# A helical minibinder on a DUF1905 domain

The surface this binder covered was a patch of strands and loops on a DUF1905 domain-containing protein from Propionibacteriales, where hydrophobic side chains lay among threonines, serines and arginines. All structures and binding outcomes here were computed by a model, and none was measured.

Target: MKFTAELLATGKNTAGFEVPEPVVEALGGGARPKVSVTVNGFTFRTSIARMGGRYLLGVSADRRAEAGVAAGDVLEIDVELDTAPRELDLLHTHRAR

Starting binder: SEEVIRILRDALRDVQRARRLEEILDAVQRAYDEARAAGAEPSVLRALWDVFWEVMDEYNRLEGRYLAGAVERERRKAVDVLRELLRQLSQ

Backbone model:
């Protein structure tokens, strides 16, 4: 799914996109959807979080550098639900230690 | 406000008990939303917002990998923010 948004400075060293609510609803990934994002030809995995009634998708400094983007840029974002296993799930055992 | 103090105390407990970055994120996110609904001061909301996005940035950098040192480091960031806010509000 595609939308256009400005890359916002979310904090001193953090940045992200506001994701339109219809896009989040169409993704169908629950409260914190795991997503695959393509921006400026670069694809990475991240999550959407709801904060203060708005949905935000974070883009780390390493990702911004790799994609060649900065806060203030207006970009087309292609977002899809990420169904691939996350490494965190593979490293945890069900036997508590 | 006593409601905001209770919200932050609950968040602190949840962060201290968290075993994964997602649980830290969940605790701070809920604290932000509840504190905002309770009319918390902008400085309280900004501190919660800033630490949430710092932890989210690390969470996304790891792409779901589990690193115990990362969980402890991010826990400490959230704990330090929550304790400072509680100290300021409980004067």
């Amino acid at each position: 799914m595609k939308f256009t948004a400005e890359l916002l400075a979310t904090g001193k060293n953090t940045a992200g996109f506001e994701v339109p609510e219809p896009v989040v609803e169409a993704l169908g990934g629950g409260a914190r959807p795991k997503v695959s994002v393509t921006v400026n030809g670069f694809t990475f995995r991240t999550s959407i979080a709801r904060m203060g009634g708005r949905y935000l998708l974070g883009v780390s400094a390493d990702r911004r550098a790799e994609a060649g983007v900065a806060a203030g840029d207006v970009l087309e974002i292609d977002v899809e639900l990420d169904t691939a296993p996350r490494e965190l799930d593979l490293l945890h055992t069900h036997r508590a230690r | 406000s006593e409601e905001v103090i209770r919200i932050l105390r609950d968040a602190l407990r949840d962060v201290q008990r968290a075993r994964r970055l997602e649980e830290i994120l969940d605790a701070v996110q809920r604290a932000y939303d509840e504190a905002r609904a309770a009319g918390a001061e902008p400085s309280v909301l900004r501190a919660l917002w800033d630490v949430f996005w710092e932890v989210m940035d690390e969470y996304n950098r790891l792409e779901g990998r589990y690193l115990a040192g990362a969980v402890e480091r991010e826990r400490r960031k959230a704990v330090d923010v929550l304790r400072e806010l509680l100290r300021q509000l409980s004067q």

The 91-residue binder met this surface mainly through its second and third helices and the following loop. Each candidate was built on, and compared with, the best design so far, called the reference.

## The helices and the target's loops

The first candidate combined Trp53Met and Asp57Glu in helix 3, and was predicted to be neutral. Methionine touched the target's Thr14 and Leu56, as tryptophan had. The longer glutamate still reached the target's Ser60, but lost the hydrogen bond to its backbone and the contact with Thr14. The starting design remained the reference.

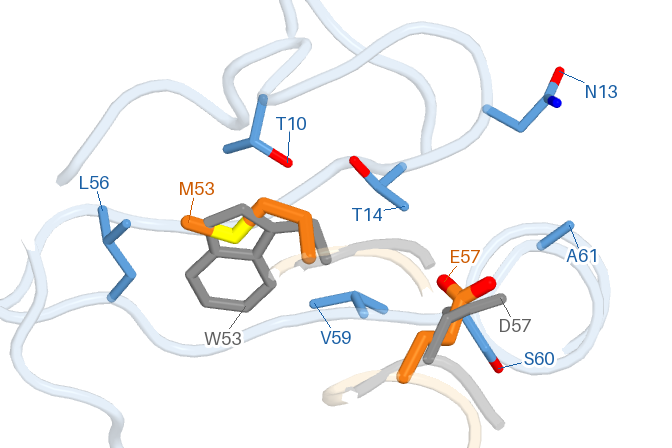
Trp53Met and Asp57Glu near the target's Thr14, Leu56 and Ser60, with old side chains gray, new ones orange and target residues blue. Throughout, dashed lines are the polar contacts of just the one model drawn; only those that persist from model to model count as bonds in the text.

Pairing Trp53Met with the loop change Arg20Ile made binding more likely, by the model. Ile20 gave up the arginine's contact with the target's His92, while Met53 now lay against Thr10 and Met51 as well as Thr14 and Leu56. A flexible side chain may have suited that hydrophobic patch, though the credit could not be divided. Both changes entered the reference.

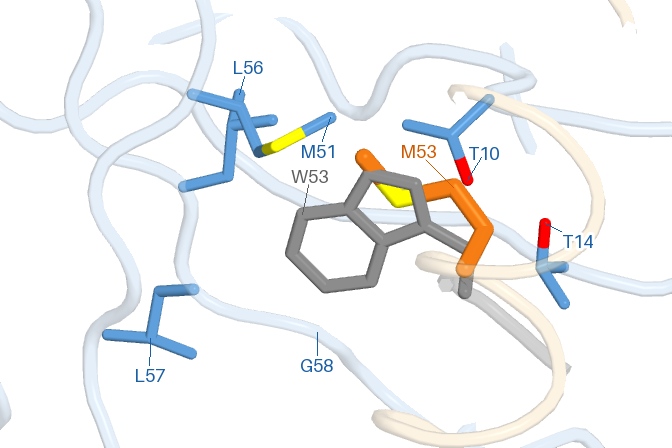
Trp53Met among the target's Thr10, Thr14, Met51 and Leu56.

Asp33Asn in helix 2, with Asp50Trp in helix 3, was predicted to be strongly deleterious. Asn33 preserved the hydrogen bond to the backbone of the target's Gly52. Trp50, replacing an aspartate with no stable partner, only grazed the target's Lys12, Asn13 and Thr14. The binder shifted, perhaps to accommodate that bulk, and neither change was kept.

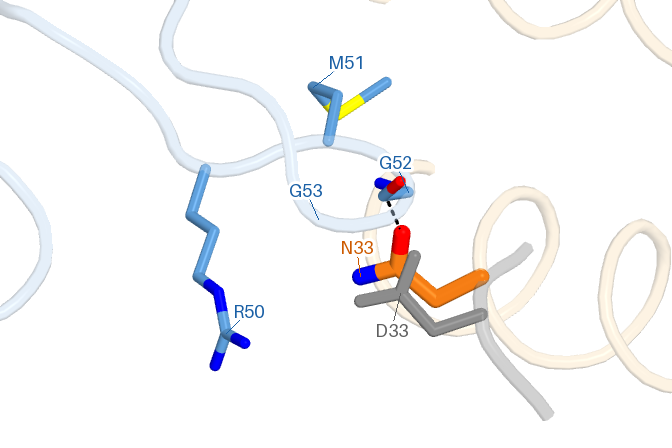
Asp33Asn beside the target's Arg50, Met51 and Gly52.

## The loop after helix 3

With Glu63Leu alone, the model found binding far less likely. The glutamate had formed a salt bridge with the target's Arg63, whereas leucine merely brushed Thr46 and Ser47, and the binder moved. Losing the charge pair was the probable cause, and the glutamate stayed.

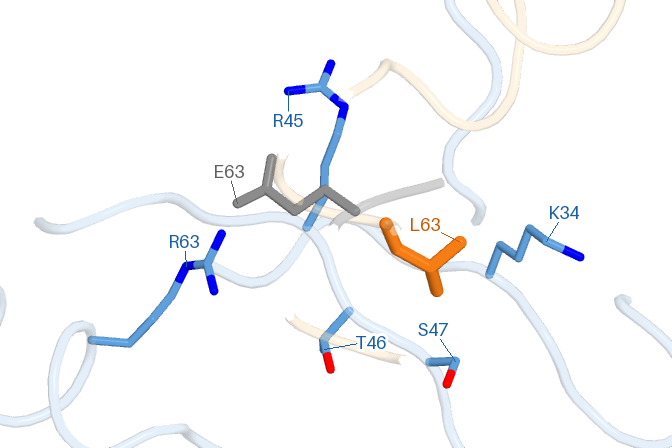
Glu63Leu near the target's Thr46, Ser47 and Arg63.

Next came Arg36Glu in helix 2 and Gly64Trp in the loop, together predicted to be beneficial. Glu36 lost the arginine's hydrogen bond to the backbone of the target's Gly52. Gly64 had made backbone hydrogen bonds to the target's Glu87 and Leu88; tryptophan instead rested against Lys34, Arg45, Thr46 and Asp82. A broad aromatic ring can lie well along lysine and arginine side chains, which may have helped. The binder's Glu63 also gained a salt bridge to the target's Arg45. The pair was carried forward.

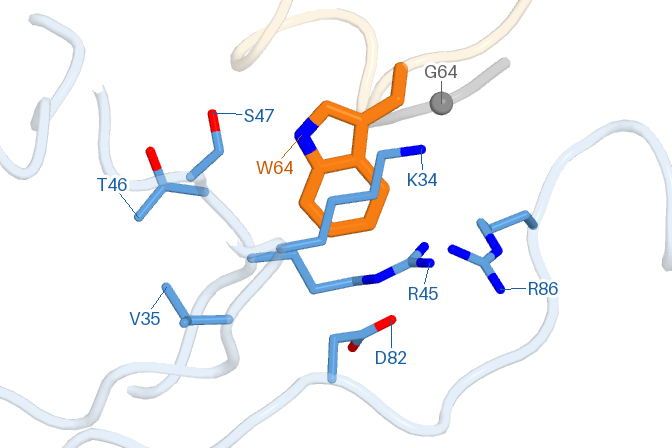
Gly64Trp among the target's Lys34, Arg45, Thr46 and Asp82.

On this new reference, Glu63Leu was predicted to be highly deleterious. The glutamate had bridged the target's Arg45 and Arg63, which leucine could not do, and the model no longer placed the binder with confidence. The change was dropped.

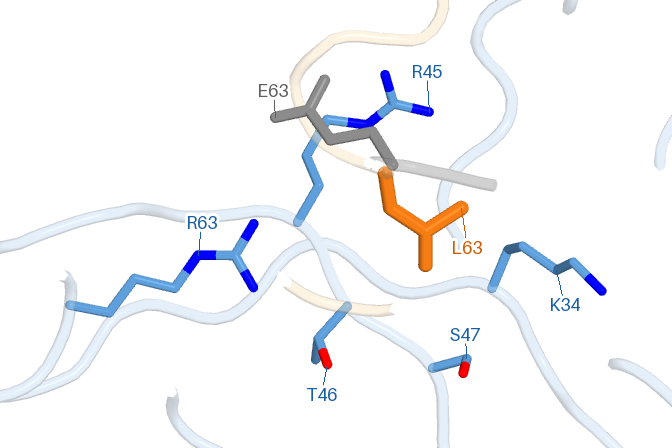
Glu63Leu with the target's Arg45, Thr46 and Arg63.

## Around the target's Arg32 and central strand

A candidate carrying Glu22Gln and Asp26Gly in helix 2 was much less likely to bind, by the model. Glu22 had only skimmed the target's Arg32, but Asp26 had formed a salt bridge with it. No reliable complex emerged. The lost charges, or glycine's tendency to loosen a helix, could have been responsible, and both acids stayed.

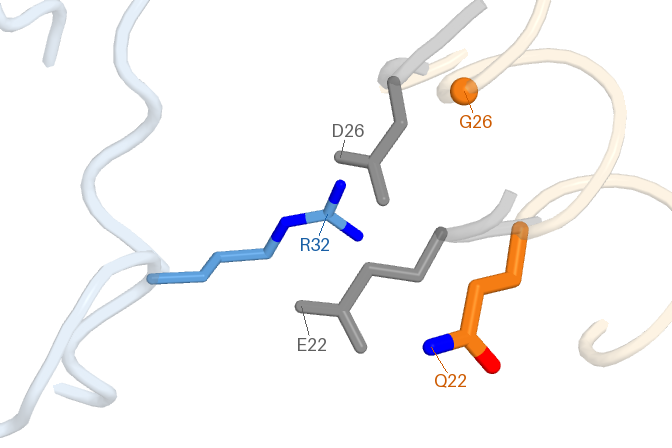
Glu22Gln and Asp26Gly beside the target's Arg32.

Tyr32Phe in helix 2 and Asn60Ser in helix 3 proved strongly deleterious in the prediction. Phe32 retained the tyrosine's contacts with the target's Met51 and Gly52. Asn60 had hydrogen-bonded to the target's Thr46, Ser47 and Arg63, and the shorter serine held only Thr46. That thinner network seemed the likelier cause, and the pair was set aside.

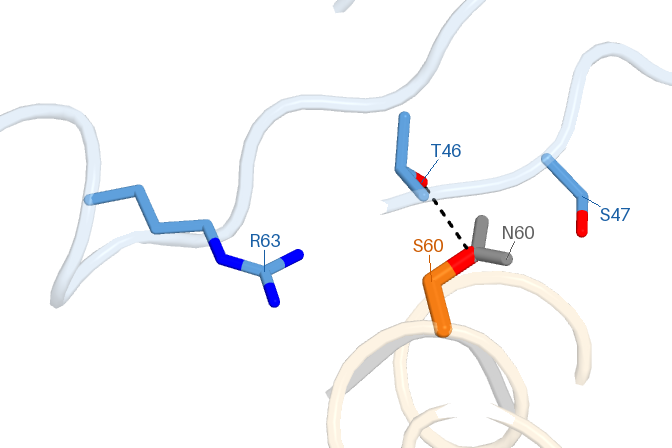
Asn60Ser facing the target's Thr46, Ser47 and Arg63.

## From helix 3 to the edges of the site

Met53Trp and Trp64Gly restored two starting residues, and the modelled likelihood of binding fell sharply. Trp53 reached the target's Gly16 and Gly58 but left Met51. Gly64 exchanged the ring's broad contact for a backbone hydrogen bond to the target's Leu88. The binder shifted, and its Asn60 lost part of its hold. Either reversal could have contributed, and the reference stood.

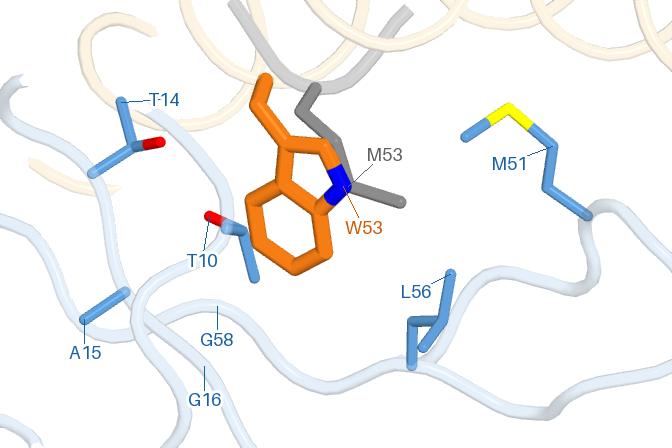
Met53Trp near the target's Thr14, Gly16, Met51 and Gly58.

Leu25Phe, in helix 2, was predicted to be neutral. The ring leaned on the target's Arg32, which leucine had scarcely reached, but the binder's Met56 lost contact with that arginine. One contact apparently replaced another, and leucine was retained.

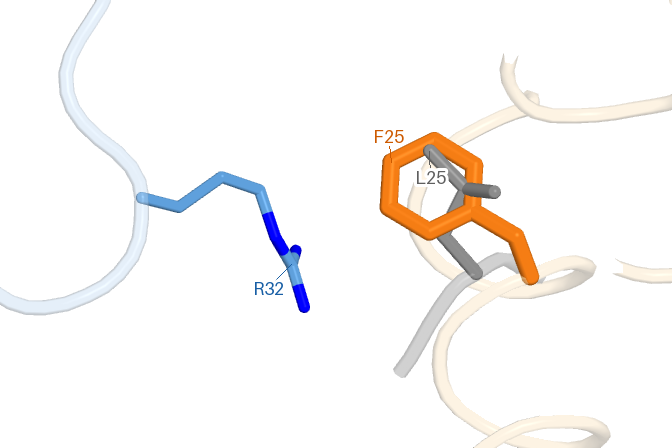
Leu25Phe next to the target's Arg32.

Asn60Asp with Trp64Phe left the binder far less likely to bind, by the model. Aspartate kept the hydrogen bonds to the target's Thr46 and Ser47, though not to Arg63. Phenylalanine abandoned the tryptophan's site and touched the target's Arg86 instead. The smaller ring may have fitted poorly, but the added charge could also have mattered. Neither change was adopted.

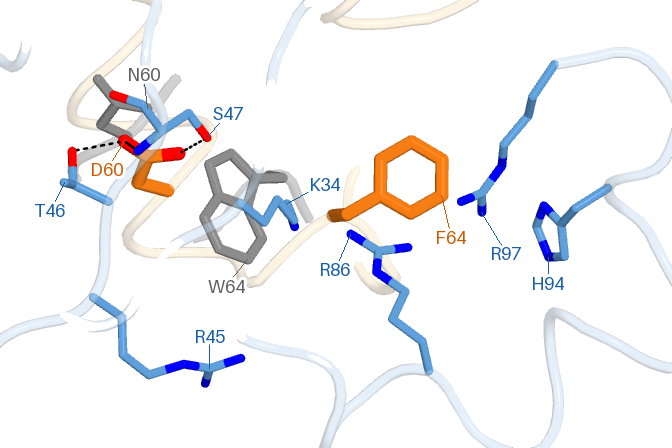
Asn60Asp and Trp64Phe near the target's Arg45, Thr46, Ser47 and Arg86.

For Phe52Trp in helix 3 with Trp64Met, the prediction was severely deleterious. Trp52 covered the target's Ala49 and Met51, as phenylalanine had. Met64 still met the target's Lys34, Arg45 and Thr46, trading Asp82 for Ser47 and Arg86. Elsewhere, the binder's Gln29 lost its hydrogen bond to the target's Arg32. These modest differences did not readily explain so large a drop, and the candidate was discarded.

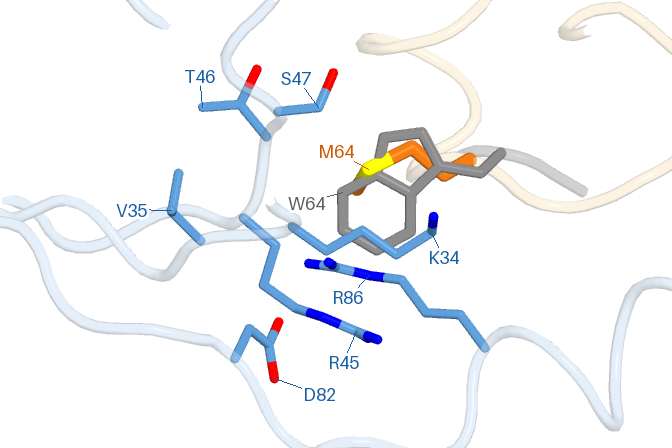
Trp64Met among the target's Lys34, Arg45, Thr46 and Arg86.

## The target's strand and its basic flank

The single change Met56Phe, in helix 3, was predicted to be beneficial. Methionine had touched the target's Arg32, Ser47 and Ala49; phenylalanine left the arginine and lay across Ser47, Ile48 and Ala49. Its flat, rigid ring probably covered this stretch of strand more snugly. This candidate became the reference.

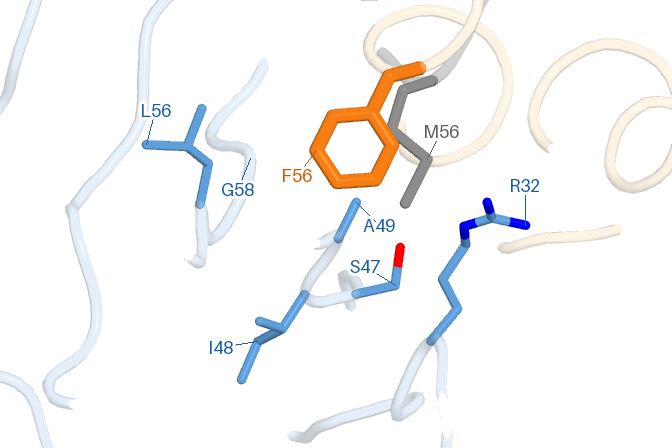
Met56Phe over the target's Ser47, Ile48 and Ala49.

Asn60His made binding much less likely, by the model. Histidine still hydrogen-bonded to the target's Thr46 and Ser47 and additionally touched Gly58, but lost the bond to the Ser47 backbone. The binder's Phe56 also lost contact with Ser47, suggesting that the larger side chain crowded its neighbor. Asparagine stayed.

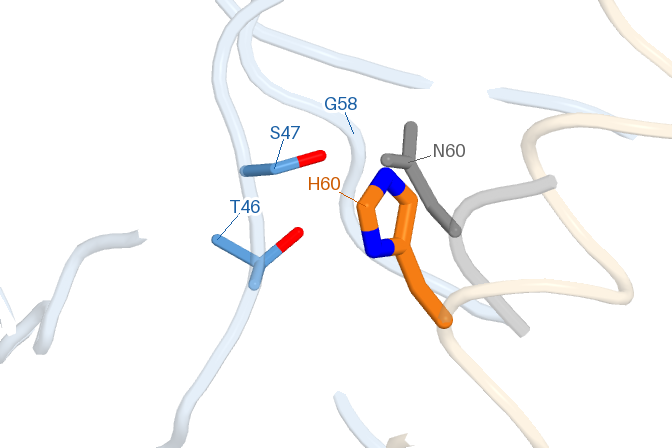
Asn60His beside the target's Thr46, Ser47 and Gly58.

Glu63Leu, now alongside Phe56, was predicted to be strongly deleterious. Leucine settled against the target's Lys34 and Thr46, but the salt bridges to Arg45 and Arg63 disappeared. Hydrophobic contact apparently could not replace charge pairing, and the change was rejected.

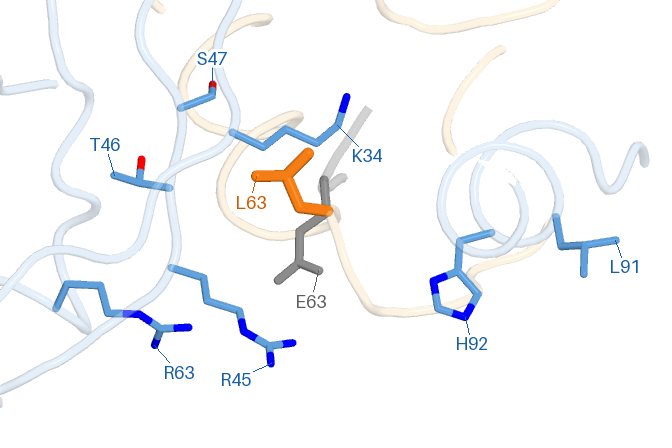
Glu63Leu among the target's Lys34, Arg45, Thr46 and Arg63.

Gln29Glu in helix 2, with Met53Trp, was less likely to bind, by the model. Glu29 turned a hydrogen bond with the target's Arg32 into a salt bridge, but lost the bond to the Arg50 backbone, plausibly because it lacked the amide donor. Both new side chains also lost contact with the target's Met51, although Trp53 added Ala15 and Gly58. Their effects could not be separated, and the reference was unchanged.

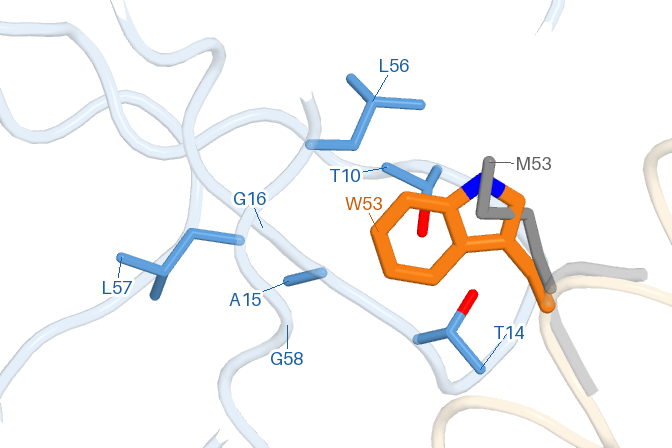
Met53Trp near the target's Thr14, Ala15, Leu56 and Gly58.

## What this surface asked of a binder

The best design carried Arg20Ile, Arg36Glu, Trp53Met, Met56Phe and Gly64Trp. By the model, it was far more likely to bind than the starting design, and its interface was predicted with confidence.

Final binder: SEEVIRILRDALRDVQRARILEEILDAVQRAYDEAEAAGAEPSVLRALWDVFMEVFDEYNRLEWRYLAGAVERERRKAVDVLRELLRQLSQ

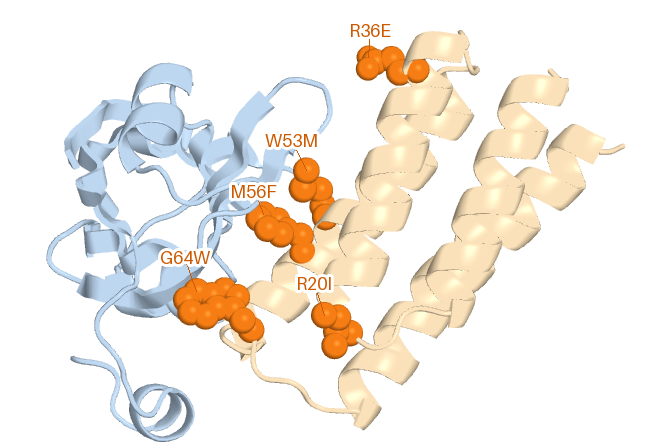
The final complex, with the target pale blue, the binder pale orange and side chains that differ from the start as orange spheres.

The predictions favored a hydrophobic center, with the binder's Tyr32, Trp49, Phe52 and Met53 gathered around the target's Met51. The clearest single gain was an aromatic ring at binder position 56, over the target's Ser47 to Ala49. Tryptophan at binder position 64, against the target's Lys34 and Arg45, and methionine at 53 were also favored, though neither was tested alone.

Around that center, the model preferred matched polar groups. Binder position 63 needed its acid facing the target's Arg45 and Arg63, and position 60 did best with asparagine's compact amide at the target's Thr46 and Ser47. The binder's Asp26 and Gln29 held the target's Arg32, with support only from paired changes. The predictions argued most directly against leucine at 63 and histidine at 60, and more tentatively against removing the acids of helix 2 near the target's Arg32, shrinking residue 64 or adding bulk at 50.